# How a Nanobody Meets a PilZ Domain, Residue by Residue

## The target and its site

The target is a PilZ domain-containing protein from the bacterium Desulfobulbus, and the sequence used here may be only one domain of it. Many PilZ domains sense the bacterial second messenger cyclic di-GMP.

Target sequence: MDKRQYPRIKVRNMHIDVSDGIGACSGTVHDISRSGLCLFDLPARVGRKSASYTVVVSHGDRLFKFRVRPRWQTADRLYKRMGVEIADPPARWRDYVHALEPVARRNG

The binder is a nanobody, a single antibody domain that reaches its target mainly through three loops, CDR1, CDR2 and CDR3. Its residues are numbered sequentially along the chain.

Starting nanobody: QVQLQESGGGLVQPGGSLRLSCAASGTNIFLFMTGWYRQAPGKERELVASISASGRTYYAESVEGRFTISRDNVKNTLYLQMNSLKPEDTAMYYCRDFLNDSWGQGTQVTVSS

Co-folded model of the target and the binder:
Amino acid sequence: MDKRQYPRIKVRNMHIDVSDGIGACSGTVHDISRSGLCLFDLPARVGRKSASYTVVVSHGDRLFKFRVRPRWQTADRLYKRMGVEIADPPARWRDYVHALEPVARRNG
Amino acid sequence: QVQLQESGGGLVQPGGSLRLSCAASGTNIFLFMTGWYRQAPGKERELVASISASGRTYYAESVEGRFTISRDNVKNTLYLQMNSLKPEDTAMYYCRDFLNDSWGQGTQVTVSS
């Protein structure tokens, strides 16, 4: 079975709250897929001590709660950025993201 | 054992005010996001307001400017101050602890003349 990549969709006004089990912080969501998120504006301490995090993603009147695993991170001069994979994405999340994806132009 | 107990609901005239309380035990409500939902008869439960651990708040458009969410760390209690109440605000109100996916039993708010 071939690897499958879901489309990444840039978003606006989407926010995330992250818990590492000790405390919590907030950031913004730059882009999303059915299985992952790219996070901006995080404090430097996020992603250093935990293998997974509990998050709540908010966009308009929608909230989505799930666990994520860090896959990559990089420091910007002003922010920390982090790519995360969603552990067991809820159907509500997958359907929400799918509705935002570009419509396929042909079968195949 | 996480337990959430709402109180402060009741019957009020349009334009009136109520303050709802949600007393928590078995969890610290400052650790993560908490919020208020409501459910009117025949409708799905909807988010009314939430507050993150860092204090960032969200309000549904229908209540923005009229409702205020807040917390008291000493009492481990979540509040919803509801002003300028309308008949459309009539619903069962629930608090939620997002960390543990815990819900309270609800408190009824009825706005009628």
């Amino acid at each position: 079975m071939d690897k499958r990549q879901y489309p990444r969709i840039k978003v606006r006004n989407m926010h995330i709250d992250v818990s590492d089990g000790i405390g919590a912080c907030s950031g913004t969501v730059h882009d999303i897929s059915r299985s992952g998120l790219c996070l901006f504006d995080l404090p430097a301490r996020v992603g250093r001590k935990s293998a997974s995090y509990t998050v709540v993603v908010s966009h308009g009147d929608r909230l989505f709660k799930f666990r994520v695993r860090p896959r990559w991170q990089t420091a910007d001069r002003l922010y920390k950025r982090m790519g995360v994979e969603i552990a067991d994405p809820p159907a509500r999340w997958r359907d929400y993201v799918h509705a935002l994806e570009p419509v396929a132009r042909r079968n195949g | 054992q996480v337990q959430l107990q709402e109180s402060g609901g009741g019957l009020v005239q349009p334009g009136g005010s109520l303050r709802l309380s949600c007393a928590a035990s078995g969890t610290n409500i400052f650790l993560f996001m908490t919020g208020w939902y409501r459910q009117a008869p025949g409708k799905e439960r909807e988010l009314v307001a939430s507050i993150s651990a860092s204090g960032r708040t969200y309000y549904a458009e229908s209540v923005e400017g009229r409702f205020t969410i807040s917390r008291d760390n000493v009492k481990n209690t979540l509040y919803l101050q509801m002003n300028s109440l309308k008949p459309e605000d009539t619903a069962m109100y629930y608090c939620r602890d997002f960390l543990n996916d815990s819900w309270g039993q609800g408190t009824q708010v009825t706005v009628s003349s």

The site lay mostly on strands of the target. V55, V56 and L63 gave it a greasy center, while H15, D17, S26 and K65 supplied polar or charged groups, and a loop contributed G60 and D61. In the starting model, the binder's F32 and M33 (CDR1) and F98 (CDR3) covered the center, with help from the framework residue L47. The binder's S54, R56 and Y58 (CDR2) engaged S26, H15 and the G60 loop, and its D101 (CDR3) paired with K65.

Nobody measured binding here: structures and outcomes alike were computed by a prediction model. Each mutant below was compared with the running best, which at first was the starting nanobody.

## CDR3 and CDR1: positions 99 and 33

The first mutant carried L to H at position 99, in CDR3. The binder's L99 had made a hydrogen bond to the target's K65 through its backbone; no side-chain contact was listed. In the event of this substitution, affinity for the target was predicted to decrease, and the running best stayed as it was. The model could not place H99 reliably, so its contacts cannot be read. Histidine's greater polarity may have suited this spot poorly.

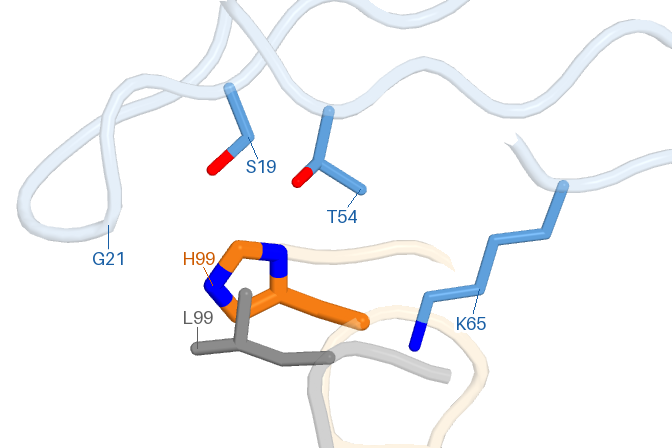
L to H at position 99, with the old side chain in gray, the new one in orange, and the target's S19, G21, T54 and K65 in blue. Only one of the repeated predictions is pictured each time, with dashes for its possible hydrogen bonds; the text counts only contacts that most of the models share.

Next came M to A at position 33, in CDR1, where the binder's M33 had packed against the target's V56. The substitution left predicted binding to the target about unchanged, and it was not carried forward. A33 still met V56, and the backbone of the binder's A53 gained a hydrogen bond to D17. Alanine is smaller but also nonpolar, which probably kept it compatible with V56.

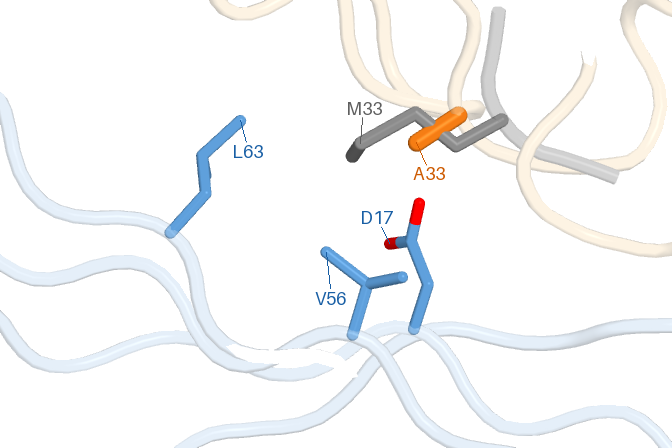
M to A at position 33, shown with the target's D17, V56 and L63.

The third mutant returned to position 99 with L to I, again replacing a residue whose backbone had bonded to K65. It was annotated, by prediction, as roughly affinity-preserving, and the running best stood. I99 lost the bond to K65 but packed on the target's S19, while the binder's A53 again gained a backbone bond to D17. Isoleucine is as greasy as leucine and similar in size, a likely reason for the small effect.

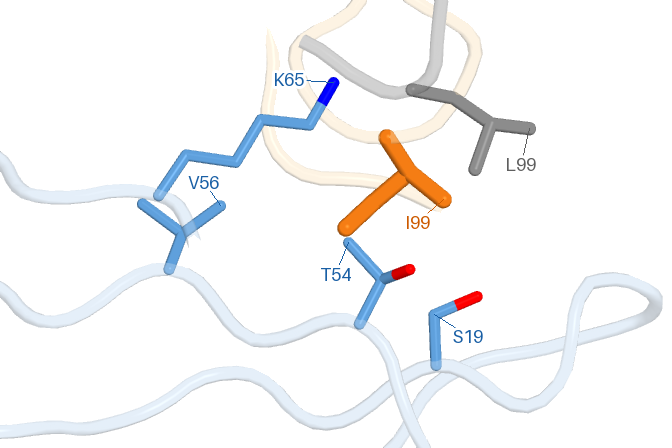
L to I at position 99, shown with the target's S19, T54, V56 and K65.

At position 33, M to E then put an acid where methionine had rested on V56. Binding-wise, this mutant was predicted to be severely impaired, and it was dropped. No trustworthy placement emerged for E33. A negative charge facing a nonpolar valine is a plausible cause, since uncharged alanine had been tolerated there.

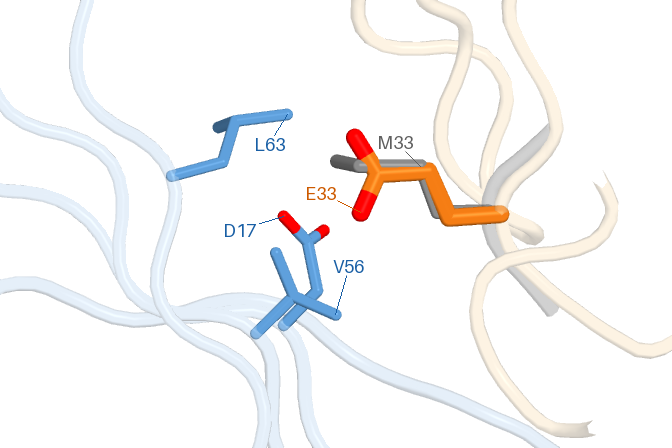
M to E at position 33, with the variant laid onto the earlier design's pose, and the target's D17, V56 and L63.

## The aromatic positions: 98 and 32

F98, in CDR3, had packed on the target's V56 and L63 and bonded to K65 through its backbone. The next substitution was F to I at position 98. In the event of this change, predicted affinity stayed about where it was, so the running best was kept. I98 held the backbone bond but lost the packing, and the whole pose shifted. Elsewhere the binder's L31 formed a backbone-to-backbone bond with A24, Y58 packed on L63, and L99 packed on S19. These gains may have offset the loss of the aromatic ring.

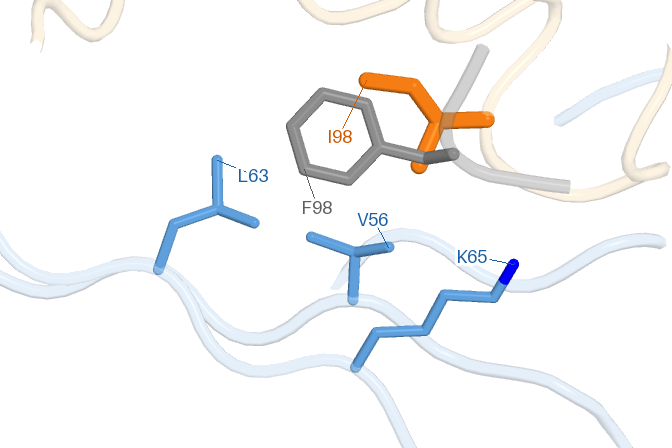
F to I at position 98, shown with the target's V56, L63 and K65.

F to I was then tried at position 32, in CDR1, where the binder's phenylalanine had covered S19, T54, V55 and V56. This substitution weakened predicted binding to the target, and it was set aside. The model offered no dependable contacts for I32. Isoleucine is greasy too, but it is smaller and has no aromatic ring, so it probably covered this patch less well.

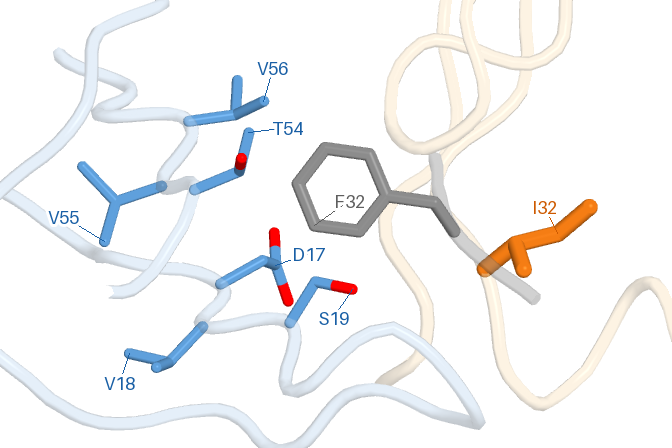
F to I at position 32, shown with the target's D17, V18, S19, T54, V55 and V56.

Position 98 was revisited with F to P, replacing the same packing on V56 and L63 and the same backbone bond to K65. The mutant was annotated as affinity-lowering in the predictions, and the running best did not change. P98 could not be positioned with confidence. Proline is rigid and lacks an aromatic ring, and either trait could have hurt.

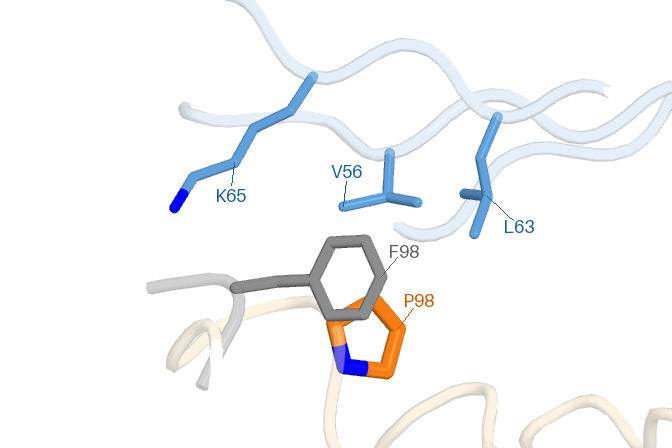
F to P at position 98, shown with the target's V56, L63 and K65.

F to W at position 98 started from those same contacts. Binding-wise, this mutant was predicted to be far better, and it became the new running best. W98 kept the packing on V56 and L63 and the backbone bond, and also packed on K65. The backbones of the binder's M33 and A53 both gained bonds to D17, and that of S54 gained one to S26. Tryptophan's larger aromatic surface probably helped it reach K65 as well.

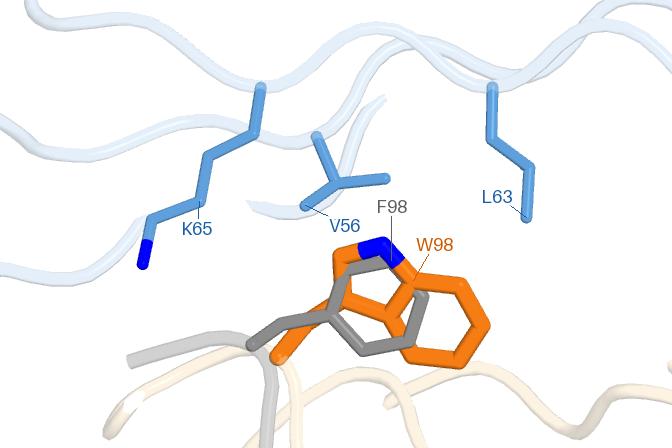
F to W at position 98, shown with the target's V56, L63 and K65.

## CDR2 at the G60 loop: position 58

With W98 in place, Y to R at position 58 was tested. The binder's Y58 had packed on the target's G60 and D61. In the event of this substitution, affinity was predicted to decrease sharply, and the mutant was rejected. Yet R58 packed on S58 and G60 and its side chain bonded to the backbone of G60, while the binder's M33 gained packing on L63. These contacts do not explain the loss; arginine's positive charge may simply have been unwelcome.

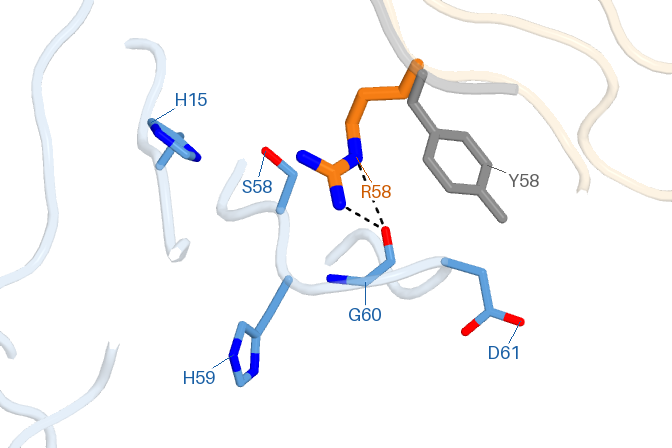
Y to R at position 58, shown with the target's H15, S58, H59, G60 and D61.

Y to I at position 58 replaced the same tyrosine. It left predicted binding to the target about unchanged, and the running best remained. I58 touched only D61, and the backbone bonds from the binder's M33, A53 and S54 disappeared. In exchange, the binder's R56 formed a salt bridge with D17 and a hydrogen bond to S58. The new polar contacts may have balanced the lost ones.

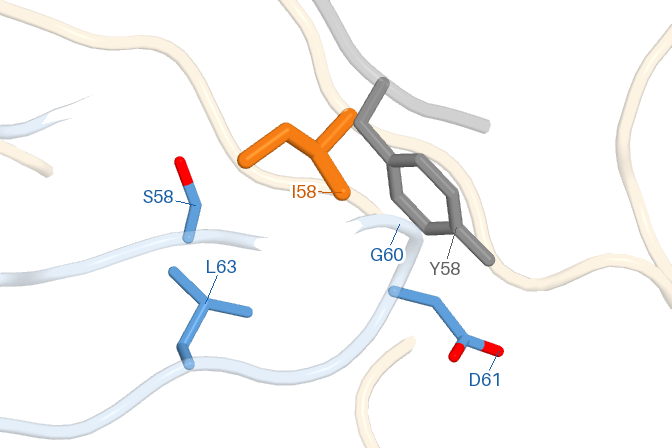
Y to I at position 58, shown with the target's S58, G60, D61 and L63.

## CDR1 against the strands: positions 32 and 31

F to I at position 32 was now repeated beside W98. In this running best the binder's F32 covered a wider patch: D17, V18, S19, A24, T54, V55 and V56. The mutant was annotated, again by prediction, as strongly affinity-lowering, and it was discarded. Its new contacts were too uncertain to interpret. The smaller, nonaromatic side chain again seems the likeliest problem.

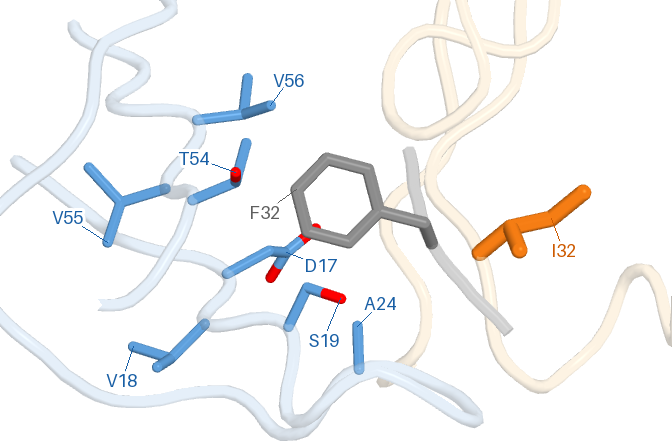
F to I at position 32 in the W98 background, shown with the target's D17, V18, S19, A24, T54, V55 and V56.

F to K at position 32 removed the same broad packing. Binding-wise, this mutant was predicted to be badly impaired, and it went no further. K32 had no reliable placement either. Lysine brings a positive charge and no ring, a poor match for the valines here.

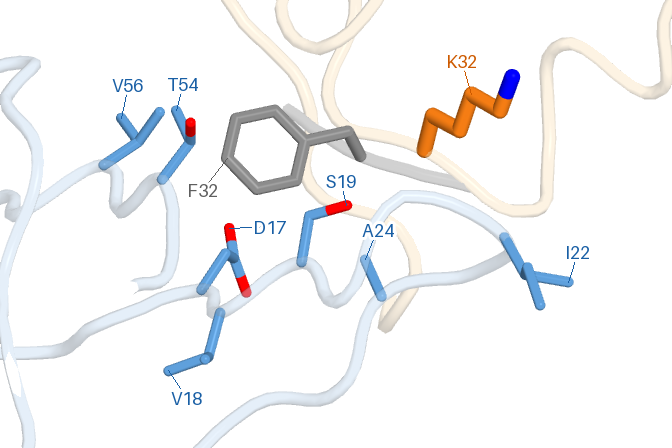
F to K at position 32, shown with the target's D17, V18, S19, I22, A24, T54 and V56.

One residue earlier, L to V was made at position 31, where the binder's leucine had only grazed the target's A24. In the event of this substitution, predicted affinity increased, plainly though not dramatically, and the mutant became the running best. V31 grazed A24 just as lightly. The binder's M33 gained packing on L63 while L47 lost its own, a swap that does not clearly explain the gain.

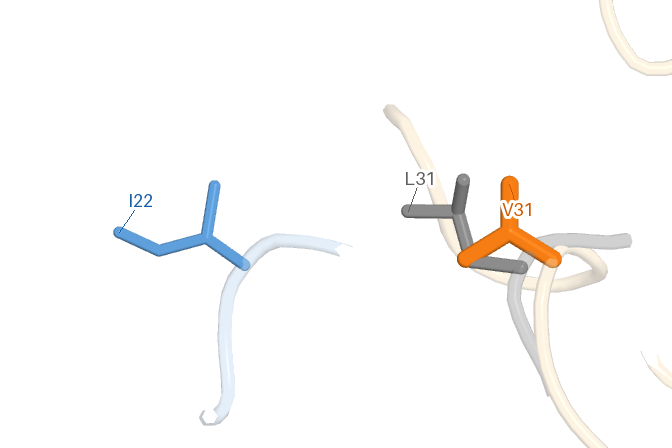
L to V at position 31, shown with the target's I22.

## CDR3 beside K65: positions 98, 99 and 101

With V31 and W98 together, W to F at position 98 undid the earlier change. The binder's W98 had packed on V56, L63 and K65, with its backbone bonded to K65. The reversal left predicted binding to the target about unchanged, and W98 was retained. F98 lost only the packing on K65. L47 regained L63, while M33 lost it, and L99 lost its backbone bond to K65. The tryptophan's advantage therefore seems to depend on its surroundings.

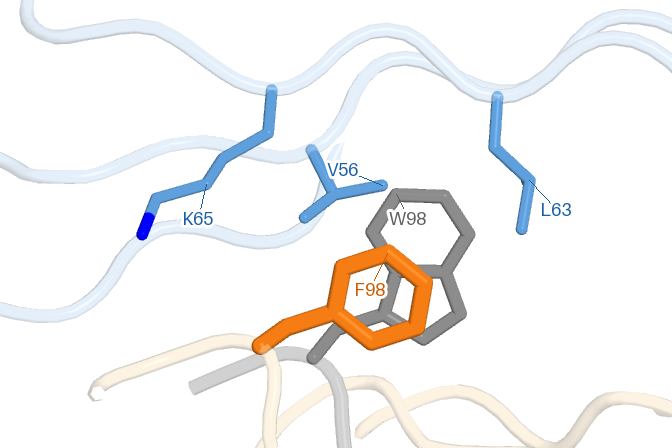
W to F at position 98, shown with the target's V56, L63 and K65.

L to D at position 99 followed, replacing a leucine whose backbone had bonded to K65. The mutant was annotated as strongly affinity-lowering by the model, and it was not kept. D99 only skimmed S19 and K65, and M33 lost its packing on L63. The missing backbone bond cannot be the whole story, because L99I had lost it at little cost. More likely, a charged side chain suits this position poorly, even near a lysine.

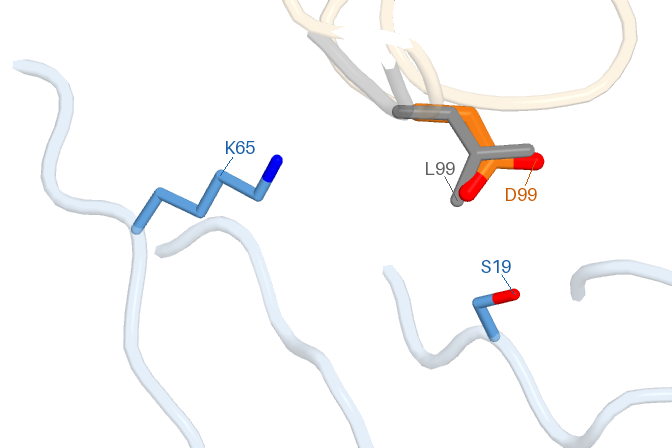
L to D at position 99, shown with the target's S19 and K65.

D to A at position 101 tested the binder's aspartate, which had packed on K65 and formed a salt bridge with it. Binding-wise, this mutant was predicted to be impaired, and the running best held. A101 merely brushed K65, and M33 again lost L63. Alanine has no charge to pair with the lysine, which probably accounts for part of the loss.

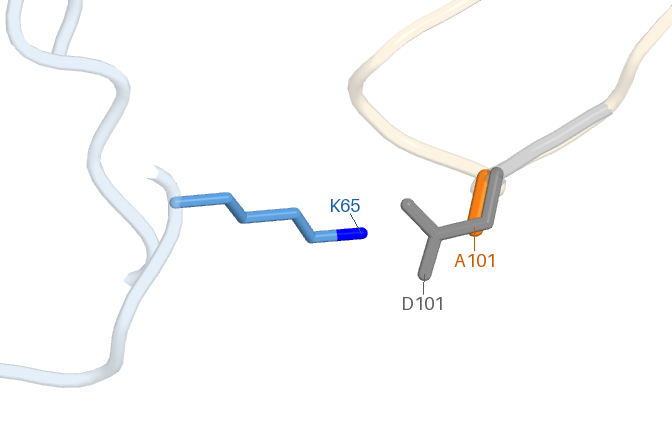
D to A at position 101, shown with the target's K65.

## The whole interface

The overall best was the nanobody carrying L to V at position 31 and F to W at position 98. It was predicted to bind far better than the starting design, with a confidently modelled interface.

Final nanobody: QVQLQESGGGLVQPGGSLRLSCAASGTNIFVFMTGWYRQAPGKERELVASISASGRTYYAESVEGRFTISRDNVKNTLYLQMNSLKPEDTAMYYCRDWLNDSWGQGTQVTVSS

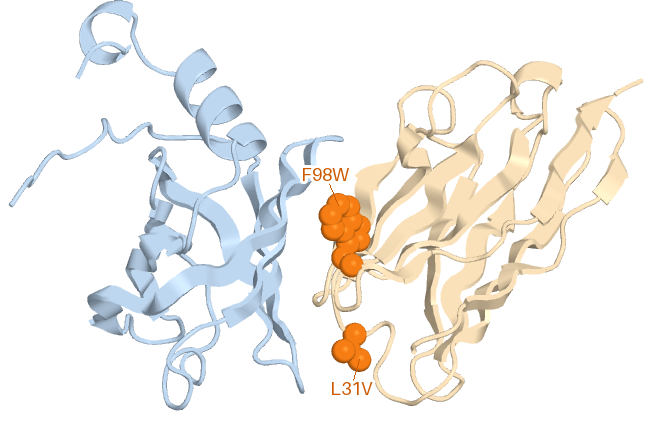
The whole final complex, with the target in pale blue, the binder in pale orange, and the side chains that differ from the start as orange spheres.

## What this target wants from a binder

The predictions favor a nonpolar core with a well-placed charge at its edge. Position 32 carried much of the interface and wanted phenylalanine: isoleucine failed in two backgrounds, and lysine failed badly. Position 33 accepted methionine or alanine but not glutamate, so an uncharged, nonpolar side chain is the safer choice.

At position 98, an aromatic residue is favored and proline is best avoided. Tryptophan helped greatly in the starting design, but phenylalanine did about as well once V31 was present, and isoleucine was tolerated in the original background. Position 99 wanted a greasy side chain such as leucine or isoleucine, not histidine or aspartate.

Position 101 should keep its aspartate, the partner of the target's K65. At position 58, tyrosine or isoleucine served and arginine did not, even though it made contacts. Valine at position 31 was favored over leucine, for reasons the contacts leave open.